Designing a nanobody against a bacterial plasmid stabilization system protein

Target sequence: MAEFEIFFKESVWKDIKKIPKKDLRKILKKIENLSDEPRPPGCEKLTGQERYRLRQGRYRIVYSIQENELTVWIVKISHRKDIYR

Starting nanobody sequence: DVQLVESGGGLVQPGGSLRLSCAASGFTFDVYYMGWFRQAPGKEREFIGSISWDGSKTFYAVSEKGRFTISRDNSKNTLYLQMNSLRPEDTAVYYCAAALVRTRSDNQRYWGQGTLVTVSS

Predicted structure:
């Protein structure tokens, strides 16, 4: 089985500090699963880029896949700006 | 600031036991995988084992089968390595490491400064 190595862009370390521990654990578990399947159900490919997006609760995980290097780069983790009125 | 500070190293006789501790600060300890590595003089740094954020899963290098036990106490932000049946070839600097996910990349980990273990009669 191919296993992808997970890398975090430096800016993501700052994103992570803002996330409550309970949500962070779920986000990190979803990220870790990308090592086995970088395009899981529910991922979206972003237009015009080799970038992908996953949702975990109210958070979005943006990442890229480098097939030749067998690596996944976590680019951004952000809170979904979604107002339900 | 992230800090990992190993302690408990020292001189021990072959066949003896030693318990290493790693005190962690500056990050949310209980969302990190923690691990132990060692480096003997003139050799590459060697993975010993790691433990998941809640302690529910442990992973050991094949070469360390049965002699070493990794544990953590999240209430004290501390990682432990229990080493039994020590041999002269276990002589090395032992390093504590932290990562958000399991990784083979050294640059995706925080590292401690190391503690020296010498096994000699």
């Amino acid at each position: 089985m191919a296993e992808f190595e997970i890398f975090f862009k430096e800016s993501v370390w700052k994103d992570i500090k803002k996330i409550p521990k309970k949500d962070l654990r779920k986000i990190l578990k979803k990220i870790e699963n990308l090592s086995d399947e970088p395009r899981p159900p529910g991922c979206e490919k972003l237009t015009g880029q080799e970038r992908y997006r996953l949702r975990q609760g109210r958070y979005r995980i943006v990442y890229s896949i480098q097939e030749n290097e067998l690596t996944v780069w976590i680019v951004k983790i952000s809170h979904r700006k979604d107002i339900y009125r | 600031d992230v800090q990992l500070v190993e302690s408990g190293g020292g001189l021990v006789q072959p066949g003896g036991s030693l318990r290493l501790s790693c005190a962690a600060s500056g990050f949310t300890f209980d969302v990190y995988y923690m691990g132990w590595f060692r480096q003997a003089p003139g050799k590459e740094r060697e993975f010993i084992g790691s433990i998941s954020w809640d302690g529910s899963k442990t992973f050991y290098a094949v070469s360390e089968k049965g002699r070493f036990t990794i544990s953590r106490d999240n209430s004290k932000n501390t990682l432990y390595l229990q080493m039994n049946s020590l041999r002269p070839e276990d002589t090395a600097v032992y390093y504590c490491a932290a990562a958000l996910v399991r990784t083979r990349s050294d640059n995706q980990r925080y590292w401690g400064q190391g503690t020296l273990v010498t096994v000699s009669s």

All structures and binding effects described here come from computation rather than measurement.

(1) Problem: Indicate whether Q108F with Y110Q, both in the binder's CDR3 loop, raises, lowers, or preserves binding. Solution: The pair is predicted to roughly preserve it. Phe108 loses the glutamine's packing against target Phe7 and its hydrogen bond to the target's Phe8 backbone, while Gln110 still rests on target Trp13. New contacts from the binder's Leu100, Asn107 and Arg109 may offset the loss. The starting sequence remains the template, the best design so far.

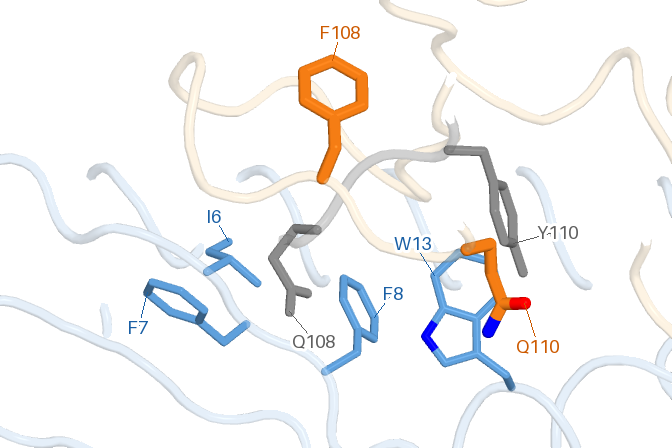
Q108F and Y110Q near target Phe7, Phe8 and Trp13, with old side chains gray, new ones orange and target residues blue. The close-ups each come from a single predicted structure, whose polar contacts are dashed; the text counts only contacts that most of the models share.

(2) Problem: What's the verdict on W53D in CDR2 with R102P and Q108S in CDR3? Solution: Favourable: predicted binding improves. Asp53 forms a salt bridge with target Arg25, where tryptophan only packed, and Pro102 sits against target Glu32, which arginine merely grazed. Ser108 gives up target Phe7 and Phe8, but binder Asn107 now reaches target Glu5 and Phe7. Charge pairing plausibly helps, although no substitution is tested alone. All three enter the template.

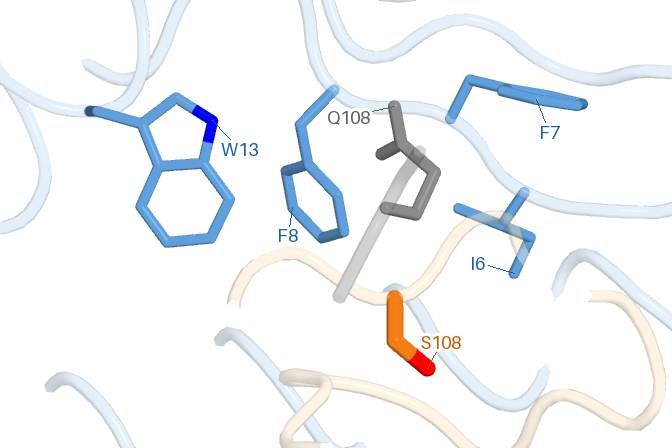
Q108S near target Ile6, Phe7, Phe8 and Trp13.

(3) Problem: Does S105H with Y110V, in CDR3, reduce the binder's affinity? Solution: Yes, predicted affinity drops sharply. His105 leans on target Glu5 without the serine's hydrogen bond, and Val110 meets target Trp13 more fully than tyrosine did. Elsewhere, binder Tyr33 lets go of target Glu32. These modest shifts do not readily explain so large a drop. The template stays.

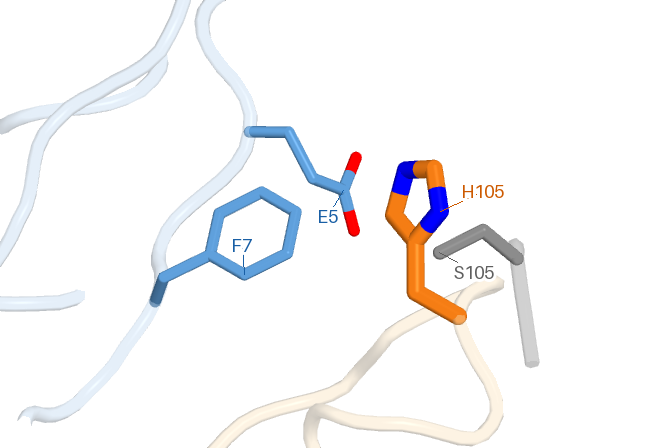
S105H beside target Glu5 and Phe7.

(4) Problem: Indicate whether D30Q in CDR1, with S105Y and R109T in CDR3, raises, lowers, or preserves binding. Solution: It lowers predicted binding greatly, and no reliable bound structure emerges. In the template, Asp30 forms salt bridges with target Lys21 and Arg25, Ser105 hydrogen-bonds to target Glu5, and Arg109 pairs with target Glu10 while lying against target Trp13. Removing both charges and enlarging the serine probably sacrifices too much. Nothing is kept.

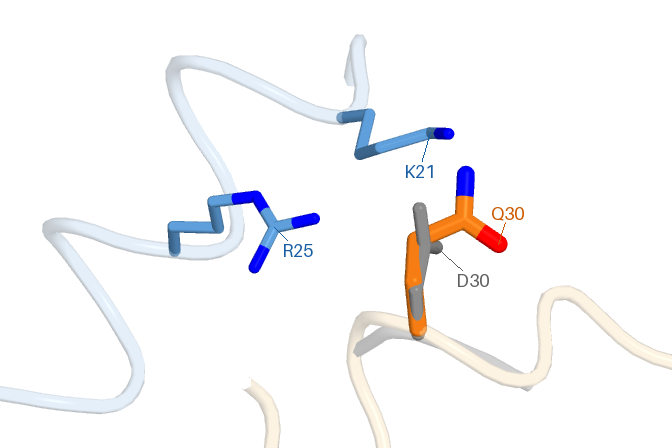
D30Q overlaid on the template's pose, near target Lys21 and Arg25.

(5) Problem: What's the verdict on V101E and R109K in CDR3? Solution: Unfavourable, with much weaker predicted binding and an uncertain placement. The template's Val101 nestles against target Ile6, Phe8 and Glu32, so glutamate would face two hydrophobic residues and a like charge. Lys109 keeps the positive charge but lacks the flat guanidinium group that may suit target Trp13. Both are discarded.

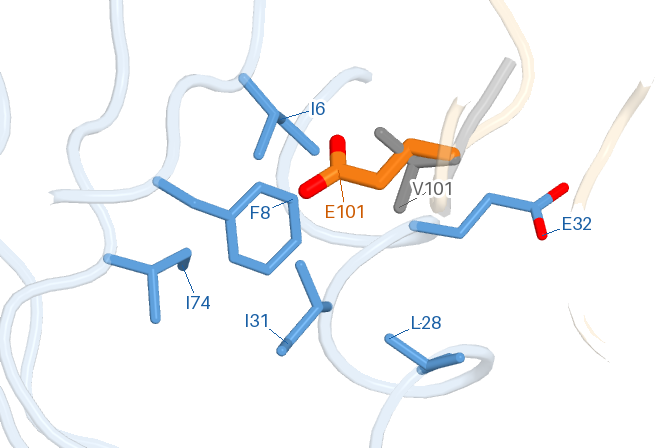
V101E overlaid on the template's pose, among target Ile6, Phe8, Leu28 and Glu32.

(6) Problem: Does D30W with V31L, in CDR1, reduce affinity? Solution: No, computed affinity increases. Trp30 replaces the aspartate's salt bridges with packing against the same target residues, Lys21 and Arg25. Leu31 touches that pair too, whereas valine touched target Lys21 and Leu24. Binder Asp53 also gains a salt bridge to target Lys29. Lysine and arginine have long hydrocarbon stems, which larger nonpolar side chains may usefully cover. Both substitutions join the template.

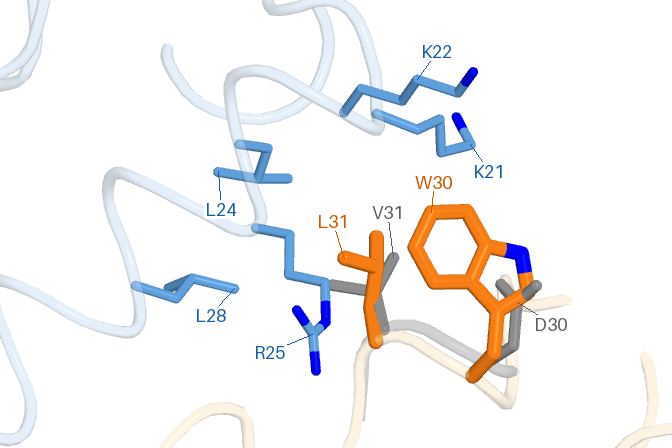
D30W and V31L beside target Lys21, Leu24 and Arg25.

(7) Problem: Indicate whether D53K with R109E raises, lowers, or preserves binding. Solution: It lowers modelled binding severely, leaving no dependable complex. Both substitutions reverse a paired charge: Asp53 bridges to target Arg25 and Lys29, and Arg109 to target Glu10. Attraction would likely become repulsion at both sites. The template is unchanged.

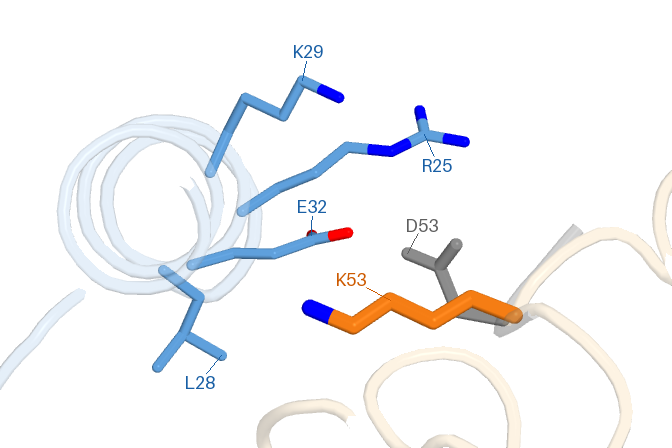
D53K near target Arg25, Lys29 and Glu32.

(8) Problem: What's the verdict on L100I, R109F and Y110A in CDR3? Solution: Unfavourable: expected binding is far weaker, and the binder's position is unresolved. The template's Leu100 fits among target Phe8, Trp13 and Leu28, where isoleucine, branching nearer the backbone, may sit poorly. Phe109 cannot form the salt bridge to target Glu10. Tyr110 only skims target Trp13, so alanine forfeits little direct contact. None is carried forward.

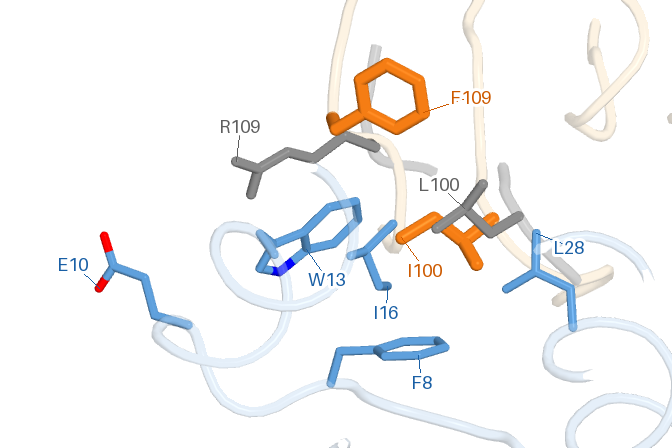
L100I and R109F with target Phe8, Glu10, Trp13 and Leu28.

(9) Problem: Does V101Q with R109Y reduce affinity? Solution: Yes, predicted affinity falls steeply, with no trustworthy binding geometry. Glutamine is uncharged, yet longer and more polar than the valine lying against target Ile6 and Phe8. Tyr109 might still cover target Trp13 but offers target Glu10 no opposite charge. Either change could be responsible, and the template stands.

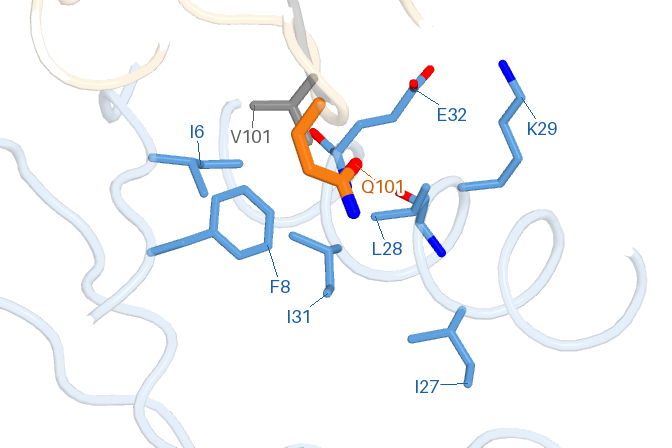
V101Q overlaid on the template's pose, among target Ile6, Phe8, Ile31 and Glu32.

(10) Problem: Indicate whether V101K with P102H raises, lowers, or preserves binding. Solution: It lowers computed binding by a wide margin, and the new contacts cannot be assigned. Val101 and Pro102 both touch target Glu32, so lysine might look attractive, but its charge would also approach the target's hydrophobic Ile6 and Phe8. Losing proline may loosen the loop as well. Neither is kept.

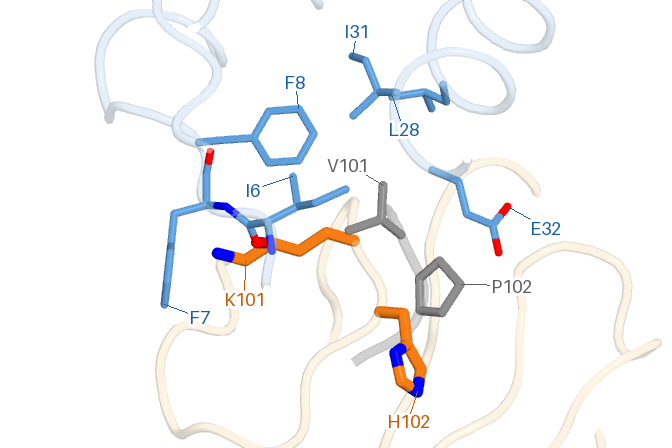
V101K and P102H near target Ile6, Phe8 and Glu32.

(11) Problem: What's the verdict on W30D, L31V and P102R, which restore three starting residues? Solution: Unfavourable, with weaker predicted binding. Asp30 regains its salt bridges to target Lys21 and Arg25, Val31 shifts from target Arg25 to Leu24, and Arg102 hardly reaches target Glu32. Binder Asp53 loses its link to target Lys29. The recovered charge pairs apparently do not repay these losses, so the template holds.

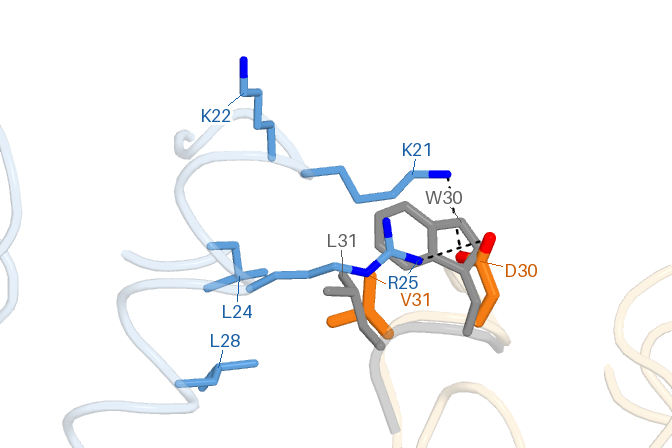
W30D and L31V beside target Lys21, Leu24 and Arg25.

(12) Problem: Does L31V with P102R, leaving Trp30 in place, reduce affinity? Solution: Yes, modelled affinity decreases greatly. Val31 again trades target Arg25 for Leu24, and Arg102 loses the proline's close fit to target Glu32. A new salt bridge from binder Arg104 to target Glu3 does not rescue it. Design 11 differs only in having Asp30 and suffers less, suggesting that any benefit of Trp30 depends on Leu31, Pro102 or both. The template stays.

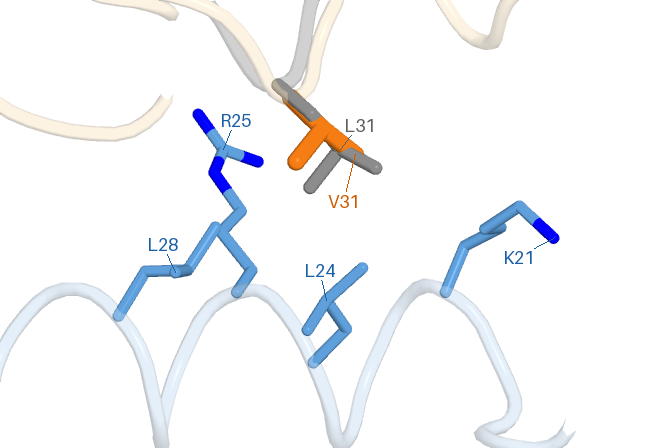
L31V near target Lys21, Leu24, Arg25 and Leu28.

(13) Problem: Indicate whether Y32F with Y33A, in CDR1, raises, lowers, or preserves binding. Solution: It raises predicted binding. Phe32 settles against target Trp13, which the tyrosine only brushed, while Ala33 surrenders a hydrogen bond and packing with target Glu32. Binder Leu100 now reaches target Ile16, and binder Thr103 and Arg104 add contacts to target Glu5 as Asn107 loses its own. The smaller side chains may let the loops seat better. Both enter the template.

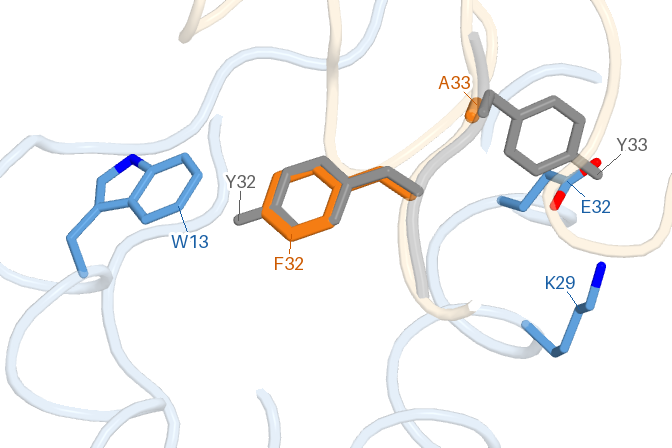
Y32F and Y33A with target Trp13, Lys29 and Glu32.

(14) Problem: What's the verdict on S50F in CDR2 with L100M and R104Y in CDR3? Solution: Unfavourable: computed binding is much weaker, without a convincing bound arrangement. Flexible methionine may fill Leu100's hydrophobic site less well, and tyrosine cannot reproduce Arg104's salt bridge to target Glu5. Ser50 has no consistent target contact, so a bulky ring there could act indirectly. All three are dropped.

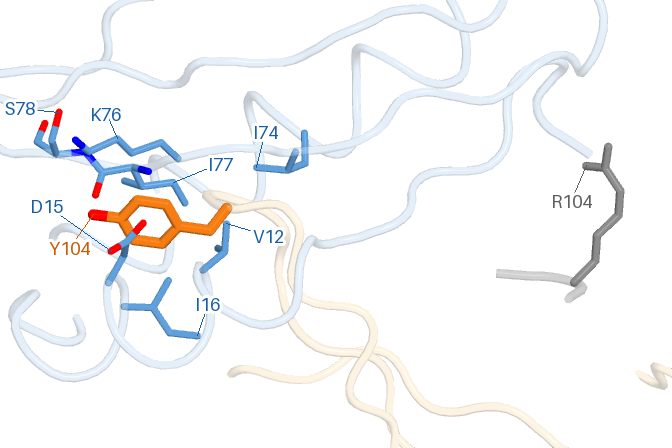
R104Y overlaid on the template's pose, with target Val12, Asp15, Ile16 and Lys76.

(15) Problem: Does L100F with R109F reduce affinity? Solution: Yes, expected affinity decreases sharply. Phe100 retains target Phe8, Trp13 and Ile16 but loses Leu28. Phe109 keeps target Trp13 without the salt bridge to Glu10. The binder's Trp30, Phe32 and Asp54 each lose a contact too, suggesting that the rings disturb the fit of neighbouring loops. The template is retained.

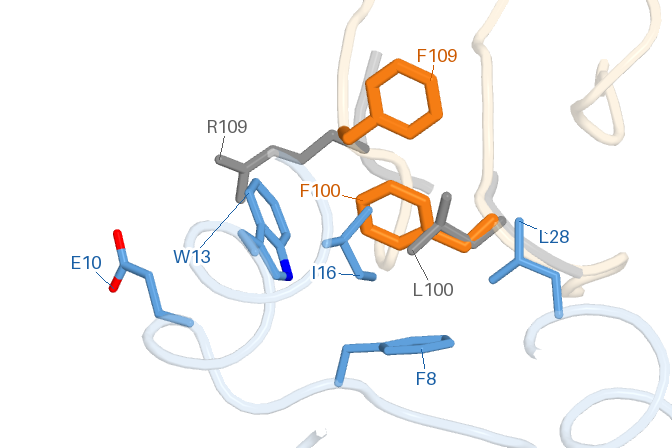
L100F and R109F among target Phe8, Glu10, Trp13, Ile16 and Leu28.

(16) Problem: Indicate whether T28Y and W30V in CDR1, with L100R, raise, lower, or preserve binding. Solution: They lower predicted binding drastically, and the binder cannot be placed with confidence. Arg100 would bring a charge into the leucine's hydrophobic site. Tyr28 may lose the threonine's hydrogen bond to target Lys21, and Val30 offers target Lys21 and Arg25 less surface than tryptophan. None is adopted.

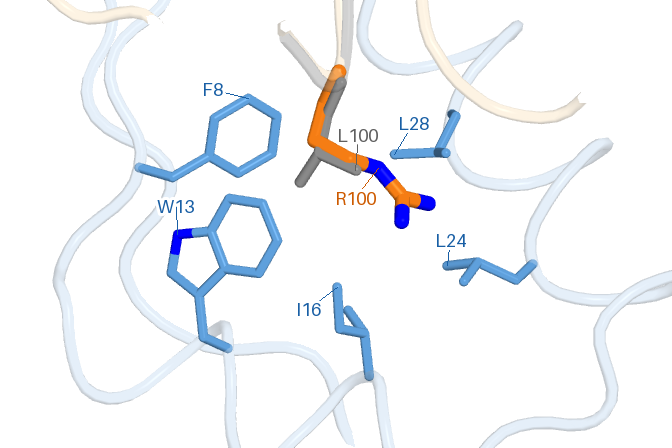
L100R overlaid on the template's pose, among target Phe8, Trp13, Ile16 and Leu28.

The best overall is design 13, which carries D30W, V31L, Y32F, Y33A, W53D, R102P and Q108S. Its interface is confidently modelled, and it is predicted to bind far better than the starting nanobody.

Final sequence: DVQLVESGGGLVQPGGSLRLSCAASGFTFWLFAMGWFRQAPGKEREFIGSISDDGSKTFYAVSEKGRFTISRDNSKNTLYLQMNSLRPEDTAVYYCAAALVPTRSDNSRYWGQGTLVTVSS

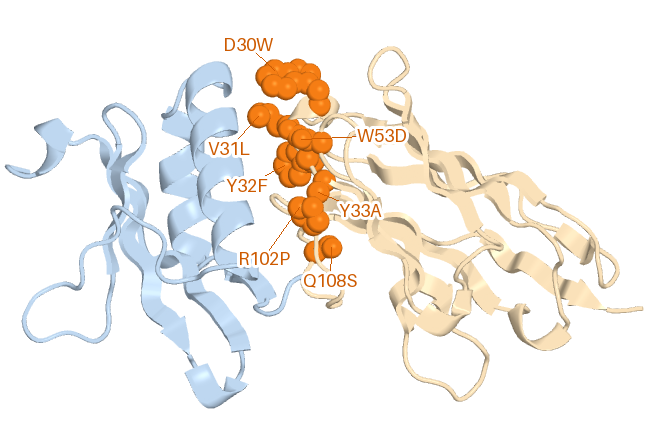
The final complex, with the target pale blue, the binder pale orange and side chains that differ from the start as orange spheres.

What does this target want from a binder? Because substitutions always come in groups, preferences at single positions are inferences. The predictions favour a hydrophobic centre: leucine at binder position 100 against target Phe8, Trp13, Ile16 and Leu28, valine at 101 against target Ile6 and Phe8, and phenylalanine at 32 on target Trp13, accompanied by a small residue at 33. They also favour Trp30 and Leu31 covering target Lys21 and Arg25, in combination with Pro102 against target Glu32.

Around that centre, they favour complementary polar groups. The binder's Asp53 pairs with target Arg25 and Lys29, Asp54 with target Arg25, Arg104 with target Glu5, and Arg109 with target Glu10. Small hydroxyl side chains supply hydrogen bonds, Thr28 to target Lys21, and Thr103 and Ser105 to target Glu5.

The predictions disfavour reshaping or charging binder position 100, long polar or charged residues at 101, rings at 105, and reversed charges at 53 and 109. Every design that replaces Arg109, even with lysine, is predicted to bind far more weakly, though always alongside another change.